# Single and paired substitutions in a nanobody against a phospholipase A2 domain-containing protein

The target is a phospholipase A2 domain-containing protein from Lactobacillales, and the sequence used may be one domain of it. The site is largely helical, with a hydrophobic surface bordered by lysines and other polar residues.

Target sequence: MERALFPIGAYGNYCGKGNNGWSVAPIDELDSACREYDKCFKGFTKDNRSCNKAFLTRLAPIIQKNNVSTTKGAYALAAFKLFSNFI

Starting nanobody (VHH): QVQLVESGGGLVQAGASLRLSCAASGSGLSSRWGFWGWYRQAPGKQRELVAAIYTGIDEINYADSVKGRFTISRDRAKNMVYLQMNSLKPEDTAVYYCNFLDVDSDDDEPSWGQGTQVTVSS

The two are predicted to dock like this:
């Protein structure tokens, strides 16, 4: 399974990173959204559609609250555009 | 490009209700991924998100300070977005702005309305 965030790079502890434990605190709400996405895939059953929708749902308020000129805002918007293709 | 016009503001006493309307027109309103928001800005403060509708994922979000008092809704056929504001407090005094972002566009900038003043007296 390809990490969908790989094309846009890394952010924080969980975004675009393939080898994270769960014990490290996310740096902010965007990083927390990425951790929750990674957890959604941890089970033995793949359900990409529901995980992707949950991720988009967490990204939406982040996009609204953060200027696109900031690293956080730009990353959140890019991630949303990428994942909107997979639901 | 989308044009937004807010209306419904006014001067009311604490505890009253108001309903704001946002009329939208232009291209991009049919986007699957449209983010609608109501923002407010009090004098000397930054604009803050109050309520949002995220079309496509079909989710609604509220600021903690307005949960249970404000309701955002949309009339898709009329391209209208509303903010029902109940139990108004002096702290709700601000200019209220409607906002729309077409997430599918190459333009990363949202469209803003001109604003409508809400004043809540004690």

Residues are numbered sequentially along each chain, without an antibody numbering scheme. All structures and effects on binding come from computation, and none has been measured. Each candidate is made from the running best, initially the starting nanobody, and compared with it.

## F35L

Binder Phe35, in CDR1, rests against target Ala60, Ile63 and Phe80. F35L versus the running best in predicted binding: a large advantage to the running best. The variant has no reliable pose. Leucine is hydrophobic but smaller, and may fill this patch less well in the starting sequence.

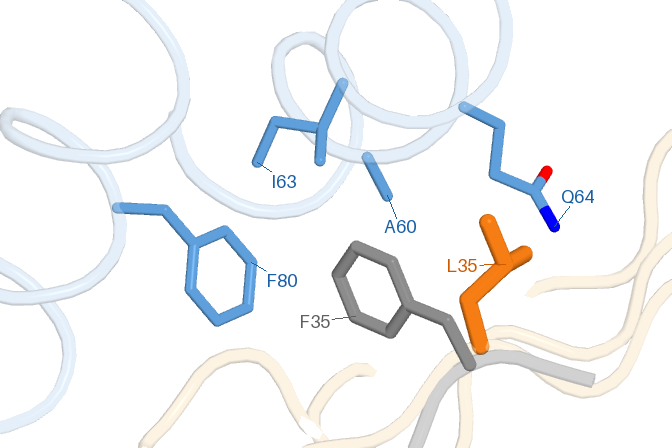
F35L overlaid on the earlier pose near target Ala60, Ile63, Gln64 and Phe80, with the old side chain gray, the new one orange and target residues blue. Here and below, any dashes link polar atoms that lie close in one sampled model; some don't hold up in repeat predictions, and the text doesn't count them.

## W33V

Binder Trp33, also in CDR1, lies against target Phe80, Ser84 and Ile87. The W33V variant is predicted to bind far more weakly than the running best. Its placement is uncertain, but valine probably cannot cover the surface spanned by a broad aromatic ring.

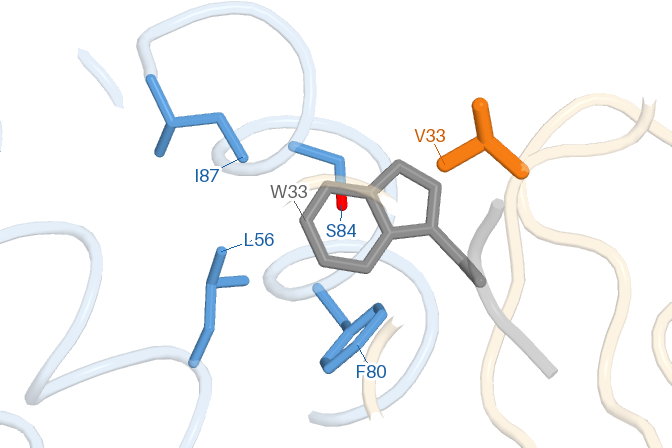
W33V with target Leu56, Phe80, Ser84 and Ile87.

## G37Y

Binder Gly37, in CDR1, only grazes target Gln64. In mutant G37Y, predicted target binding is diminished. No dependable pose emerges, and a ring where there was no side chain may crowd the interface.

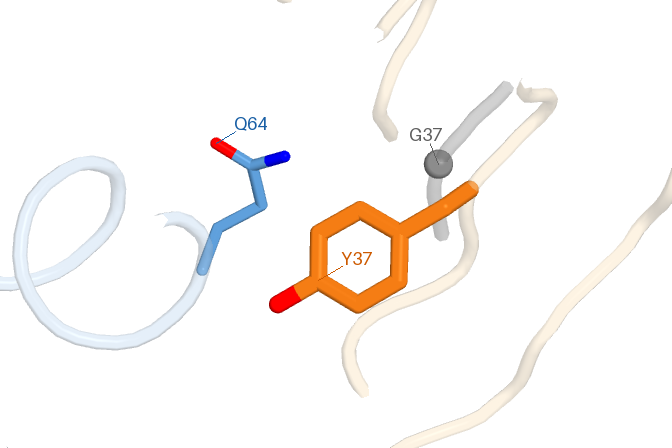
G37Y with target Gln64.

## W33I/Y54Q

Binder Trp33 contacts target Phe80, Ser84 and Ile87, while Tyr54 in CDR2 lies on target Ala60, Pro61 and Gln64 and hydrogen-bonds to the last. If W33I/Y54Q is introduced, binding is expected to weaken sharply. The complex cannot be modelled with confidence. Two aromatic surfaces disappear together, so the loss cannot be assigned to either.

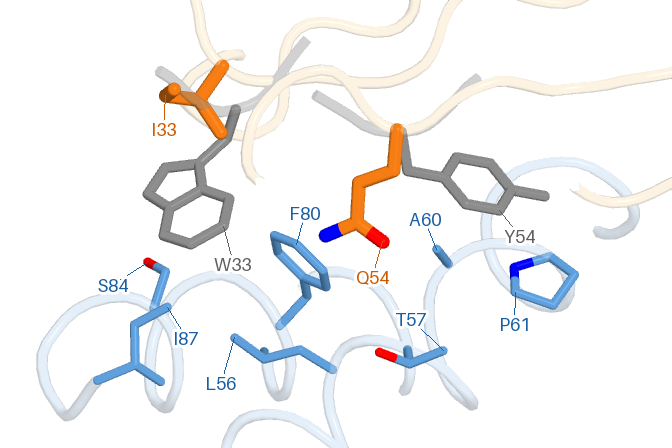
W33I/Y54Q overlaid on the earlier pose, with target residues including Ala60, Pro61, Phe80 and Ile87.

## V103M/S105Q

In CDR3, binder Val103 contacts target Phe80, and Ser105 brushes target Lys81. Comparing V103M/S105Q with the running best, the predicted advantage goes to the running best. The pose is unresolved. Both replacements are longer and may fit poorly, but their effects are not separated.

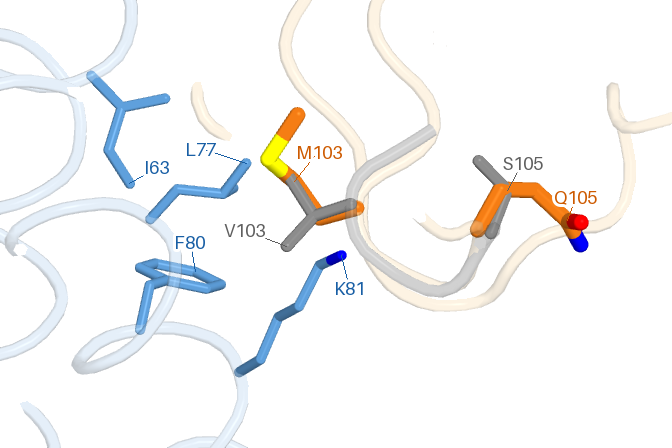
V103M/S105Q overlaid on the earlier pose near target Ile63, Leu77, Phe80 and Lys81.

## F35I

This substitution replaces the binder ring that meets target Ala60, Ile63 and Phe80. The modelled binding of F35I is weaker than that of the running best, and its orientation is uncertain. As with leucine, hydrophobicity alone seems insufficient to replace phenylalanine in this background.

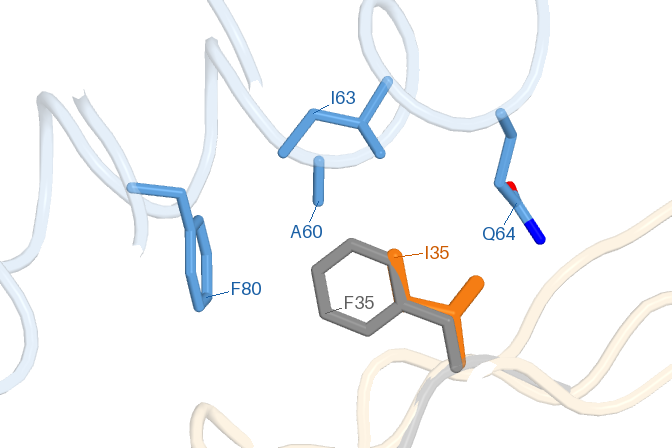
F35I overlaid on the earlier pose near target Ala60, Ile63, Gln64 and Phe80.

## F35L/E109N

Binder Phe35 sits on target Ala60, Ile63 and Phe80, whereas Glu109 in CDR3 has no persistent target contact. In mutant F35L/E109N, predicted binding is enhanced, and this candidate becomes the running best.

Leu35 keeps all three contacts and adds target Gln64. Asn109 lightly touches target Val68, and binder Val103 now reaches target Lys81. Since F35L alone fares badly, E109N makes the difference when Leu35 is present, although it is untested beside Phe35. Its own contact is too slight to explain the gain, so an effect on CDR3 conformation is plausible.

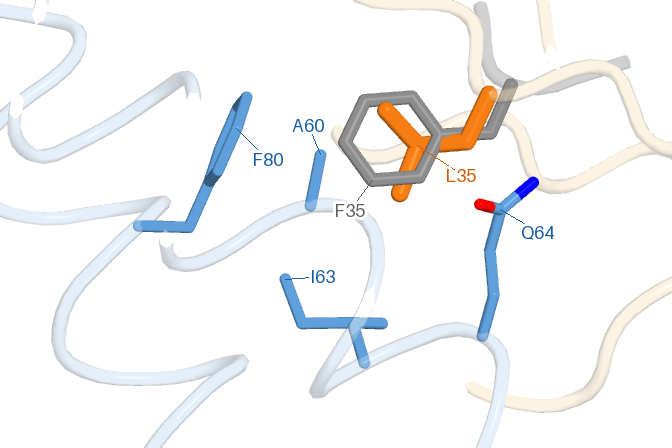
F35L, from the F35L/E109N candidate, with target Ala60, Ile63, Gln64 and Phe80.

## D58G

Binder Asp58, in CDR2, makes no consistent contact with the target. If D58G is introduced, binding is predicted to stay about the same, and the substitution is not retained. Gly58 also stays clear of the target, while neighbouring binder Ile57 gains a contact with target Phe80. The aspartate side chain appears dispensable.

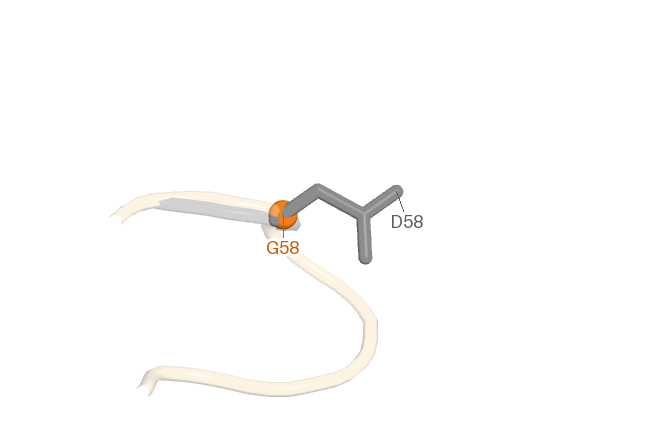
D58G, with no target residue close enough to be drawn.

## G37Y with Leu35 and Asn109

In the running best, binder Gly37 still just reaches target Gln64. G37Y versus this design in predicted binding: a large advantage to the running best. The variant has no trustworthy pose, and a loss in both backgrounds suggests little room for a ring here.

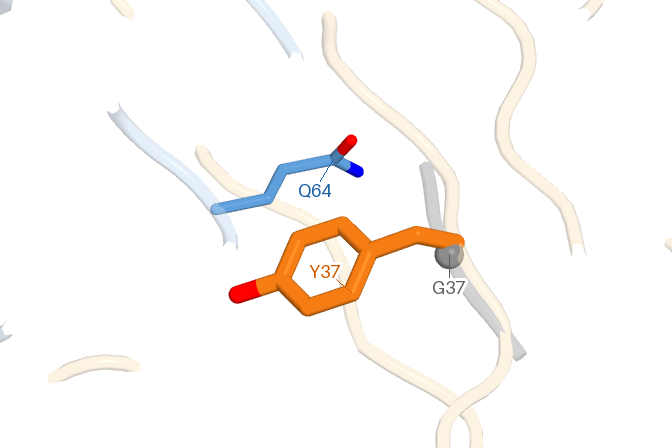
G37Y overlaid on the earlier pose near target Gln64.

## N109A

Binder Asn109 makes only a glancing contact with target Val68. The predicted binding of N109A is much weaker than that of the running best, with no reliable placement. Alanine is uncharged too, so removing the original glutamate's charge does not seem to be enough. The asparagine amide may help organize CDR3, though the contacts do not show this.

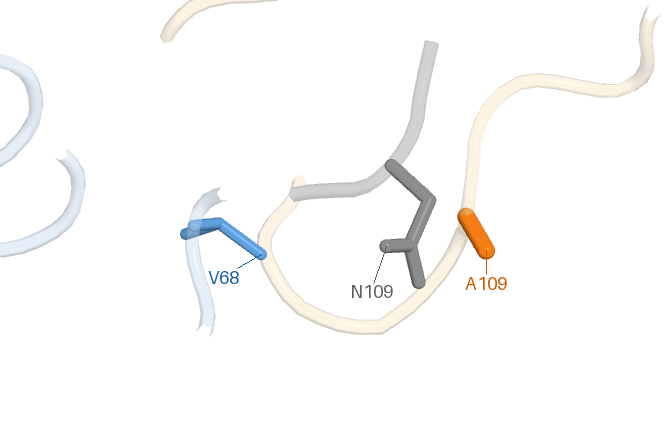
N109A overlaid on the earlier pose near target Val68.

## G37H/S105E

Binder Gly37 and Ser105 lie marginally in contact with target Gln64 and Lys81, respectively. In mutant G37H/S105E, predicted binding is greatly diminished, and the pose is undetermined. Crowding by histidine would agree with the tyrosine results, but the added glutamate may also contribute.

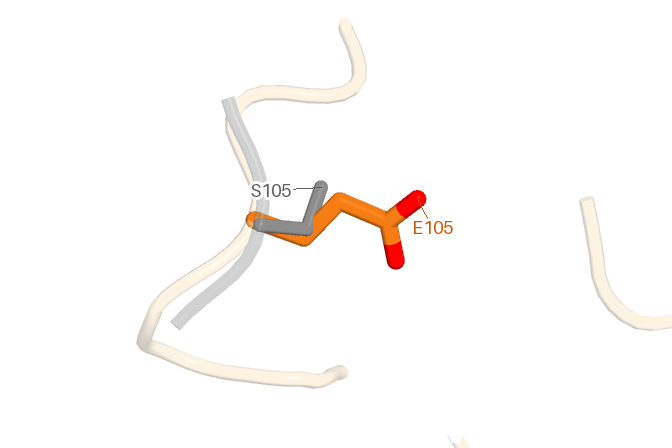
S105E, from the G37H/S105E candidate, overlaid on the earlier pose with no target residue close enough to be drawn.

## I57D

Binder Ile57, in CDR2, nestles against target Leu56 and Thr57. If I57D is introduced, binding is expected to weaken substantially. No confident arrangement is found. Aspartate probably gives up hydrophobic packing and puts a charge where shedding water is costly.

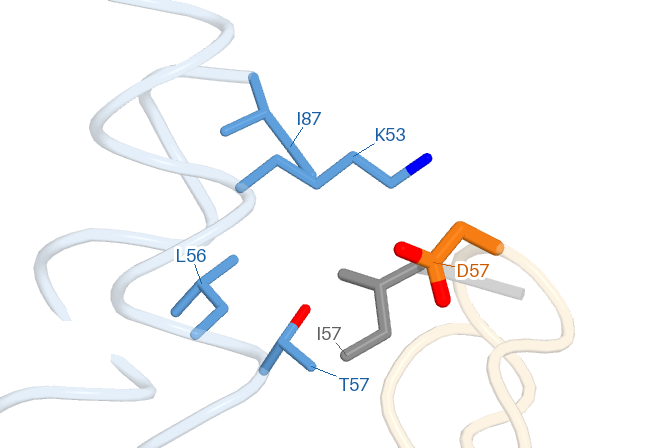
I57D overlaid on the earlier pose near target Lys53, Leu56, Thr57 and Ile87.

## W33I

In the running best, binder Trp33 covers target Leu56 as well as Phe80, Ser84 and Ile87. Between W33I and the running best, the predictions strongly favor the running best. The variant cannot be placed reliably. As with valine, a branched aliphatic side chain seems a poor replacement for the ring, even with binder Tyr54 intact.

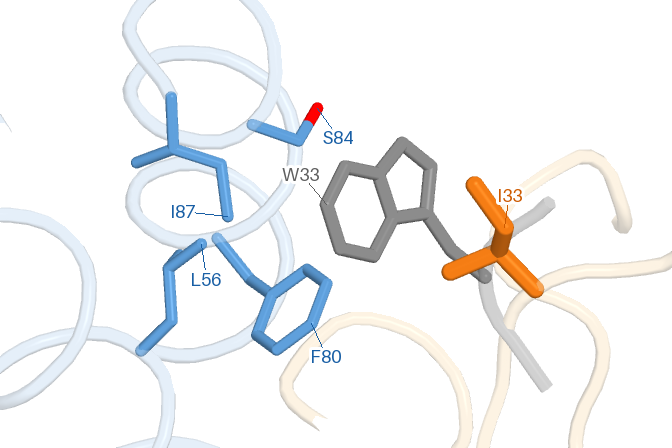
W33I overlaid on the earlier pose near target Leu56, Phe80, Ser84 and Ile87.

## D108E/N109D

In CDR3, binder Asp108 contacts target Val68 and Leu77 and forms a salt bridge with target Lys81, while Asn109 skims Val68. The computed binding of D108E/N109D is far weaker than that of the running best, and its pose is uncertain. The longer glutamate could misalign the salt bridge, or the aspartate could undo the benefit of asparagine; this pair cannot distinguish the two.

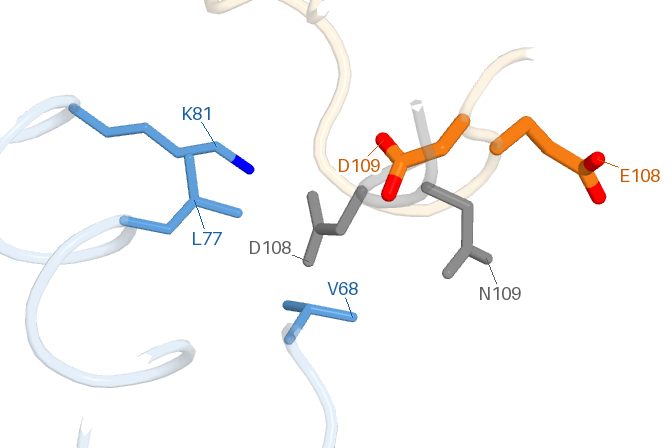
D108E/N109D overlaid on the earlier pose near target Val68, Leu77 and Lys81.

## R32Q

Binder Arg32, in CDR1, has only a faint contact with target Ser84. In mutant R32Q, predicted binding is sharply diminished, and no credible pose results. So small a contact does not explain the loss. Arginine may instead support the loop or the overall charge balance.

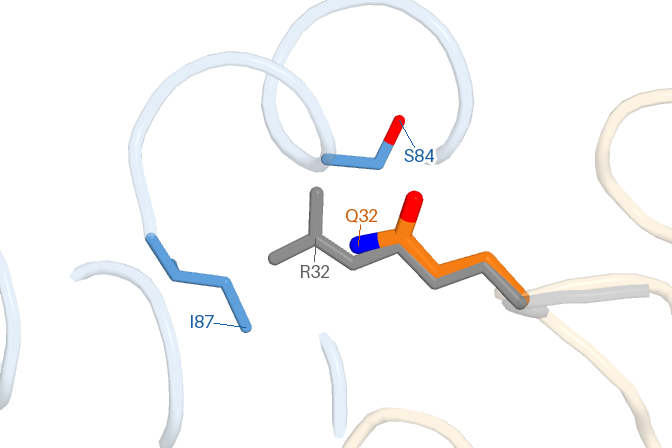
R32Q overlaid on the earlier pose near target Ser84 and Ile87.

## W33Y

Binder Trp33 spans target Leu56, Phe80, Ser84 and Ile87. If W33Y is introduced, binding is predicted to improve, and this candidate becomes the running best.

Tyr33 gives up Leu56, keeps the other three contacts and adds a hydrogen bond to the backbone of target Ser84. Binder Ile57 gains target Phe80, while binder Val103 loses target Lys81. Unlike valine and isoleucine, tyrosine preserves an aromatic face, and the added hydrogen bond probably helps anchor it.

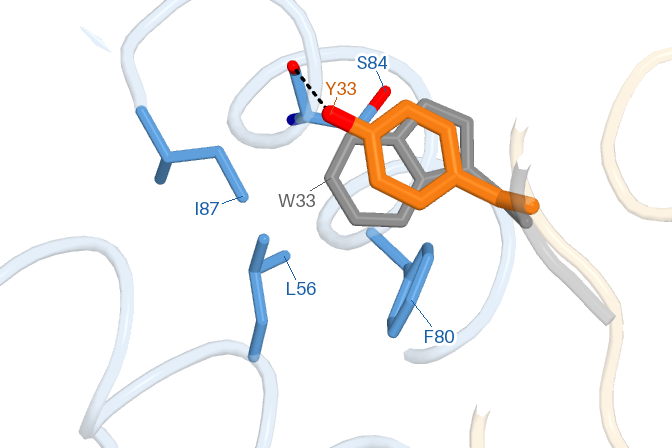
W33Y with target Leu56, Phe80, Ser84 and Ile87.

## Final design: W33Y/F35L/E109N

The best design overall carries W33Y/F35L/E109N. Its predicted binding is far better than that of the starting nanobody, and the modelled interface is moderately confident.

Final sequence: QVQLVESGGGLVQAGASLRLSCAASGSGLSSRYGLWGWYRQAPGKQRELVAAIYTGIDEINYADSVKGRFTISRDRAKNMVYLQMNSLKPEDTAVYYCNFLDVDSDDDNPSWGQGTQVTVSS

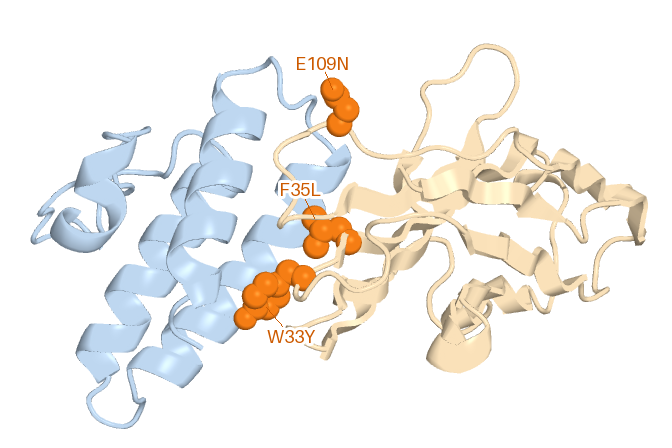
The final complex, with the target pale blue, the binder pale orange and side chains that differ from the start shown as orange spheres.

## What the predictions favor at this site

The predictions favor hydrophobic coverage around target Phe80, supplied by binder Tyr33, Leu35, Ile57 and Val103. Position 33 does best with an aromatic ring that also hydrogen-bonds to the target backbone. Position 57, which also meets target Leu56 and Ile87, prefers isoleucine to aspartate. Leucine at 35 is favored only together with Asn109.

Polar contacts surround this patch. Target Gln64 forms hydrogen bonds with binder Tyr54, the backbone of binder Trp36 and, through its own backbone, framework Tyr39. Framework Leu49 lies against target Gln64 and Lys65. Binder Glu59 and Asp108 form salt bridges with target Lys53 and Lys81, respectively. These contacts are features of the model, and none is tested by a single substitution.

The predictions disfavor aliphatic side chains at binder position 33, a bulky ring at 37, aspartate at 57, and replacing Arg32 with glutamine or Asn109 with alanine. Binder position 58 tolerates glycine, but little direct contact with the target does not by itself make a position safe to change.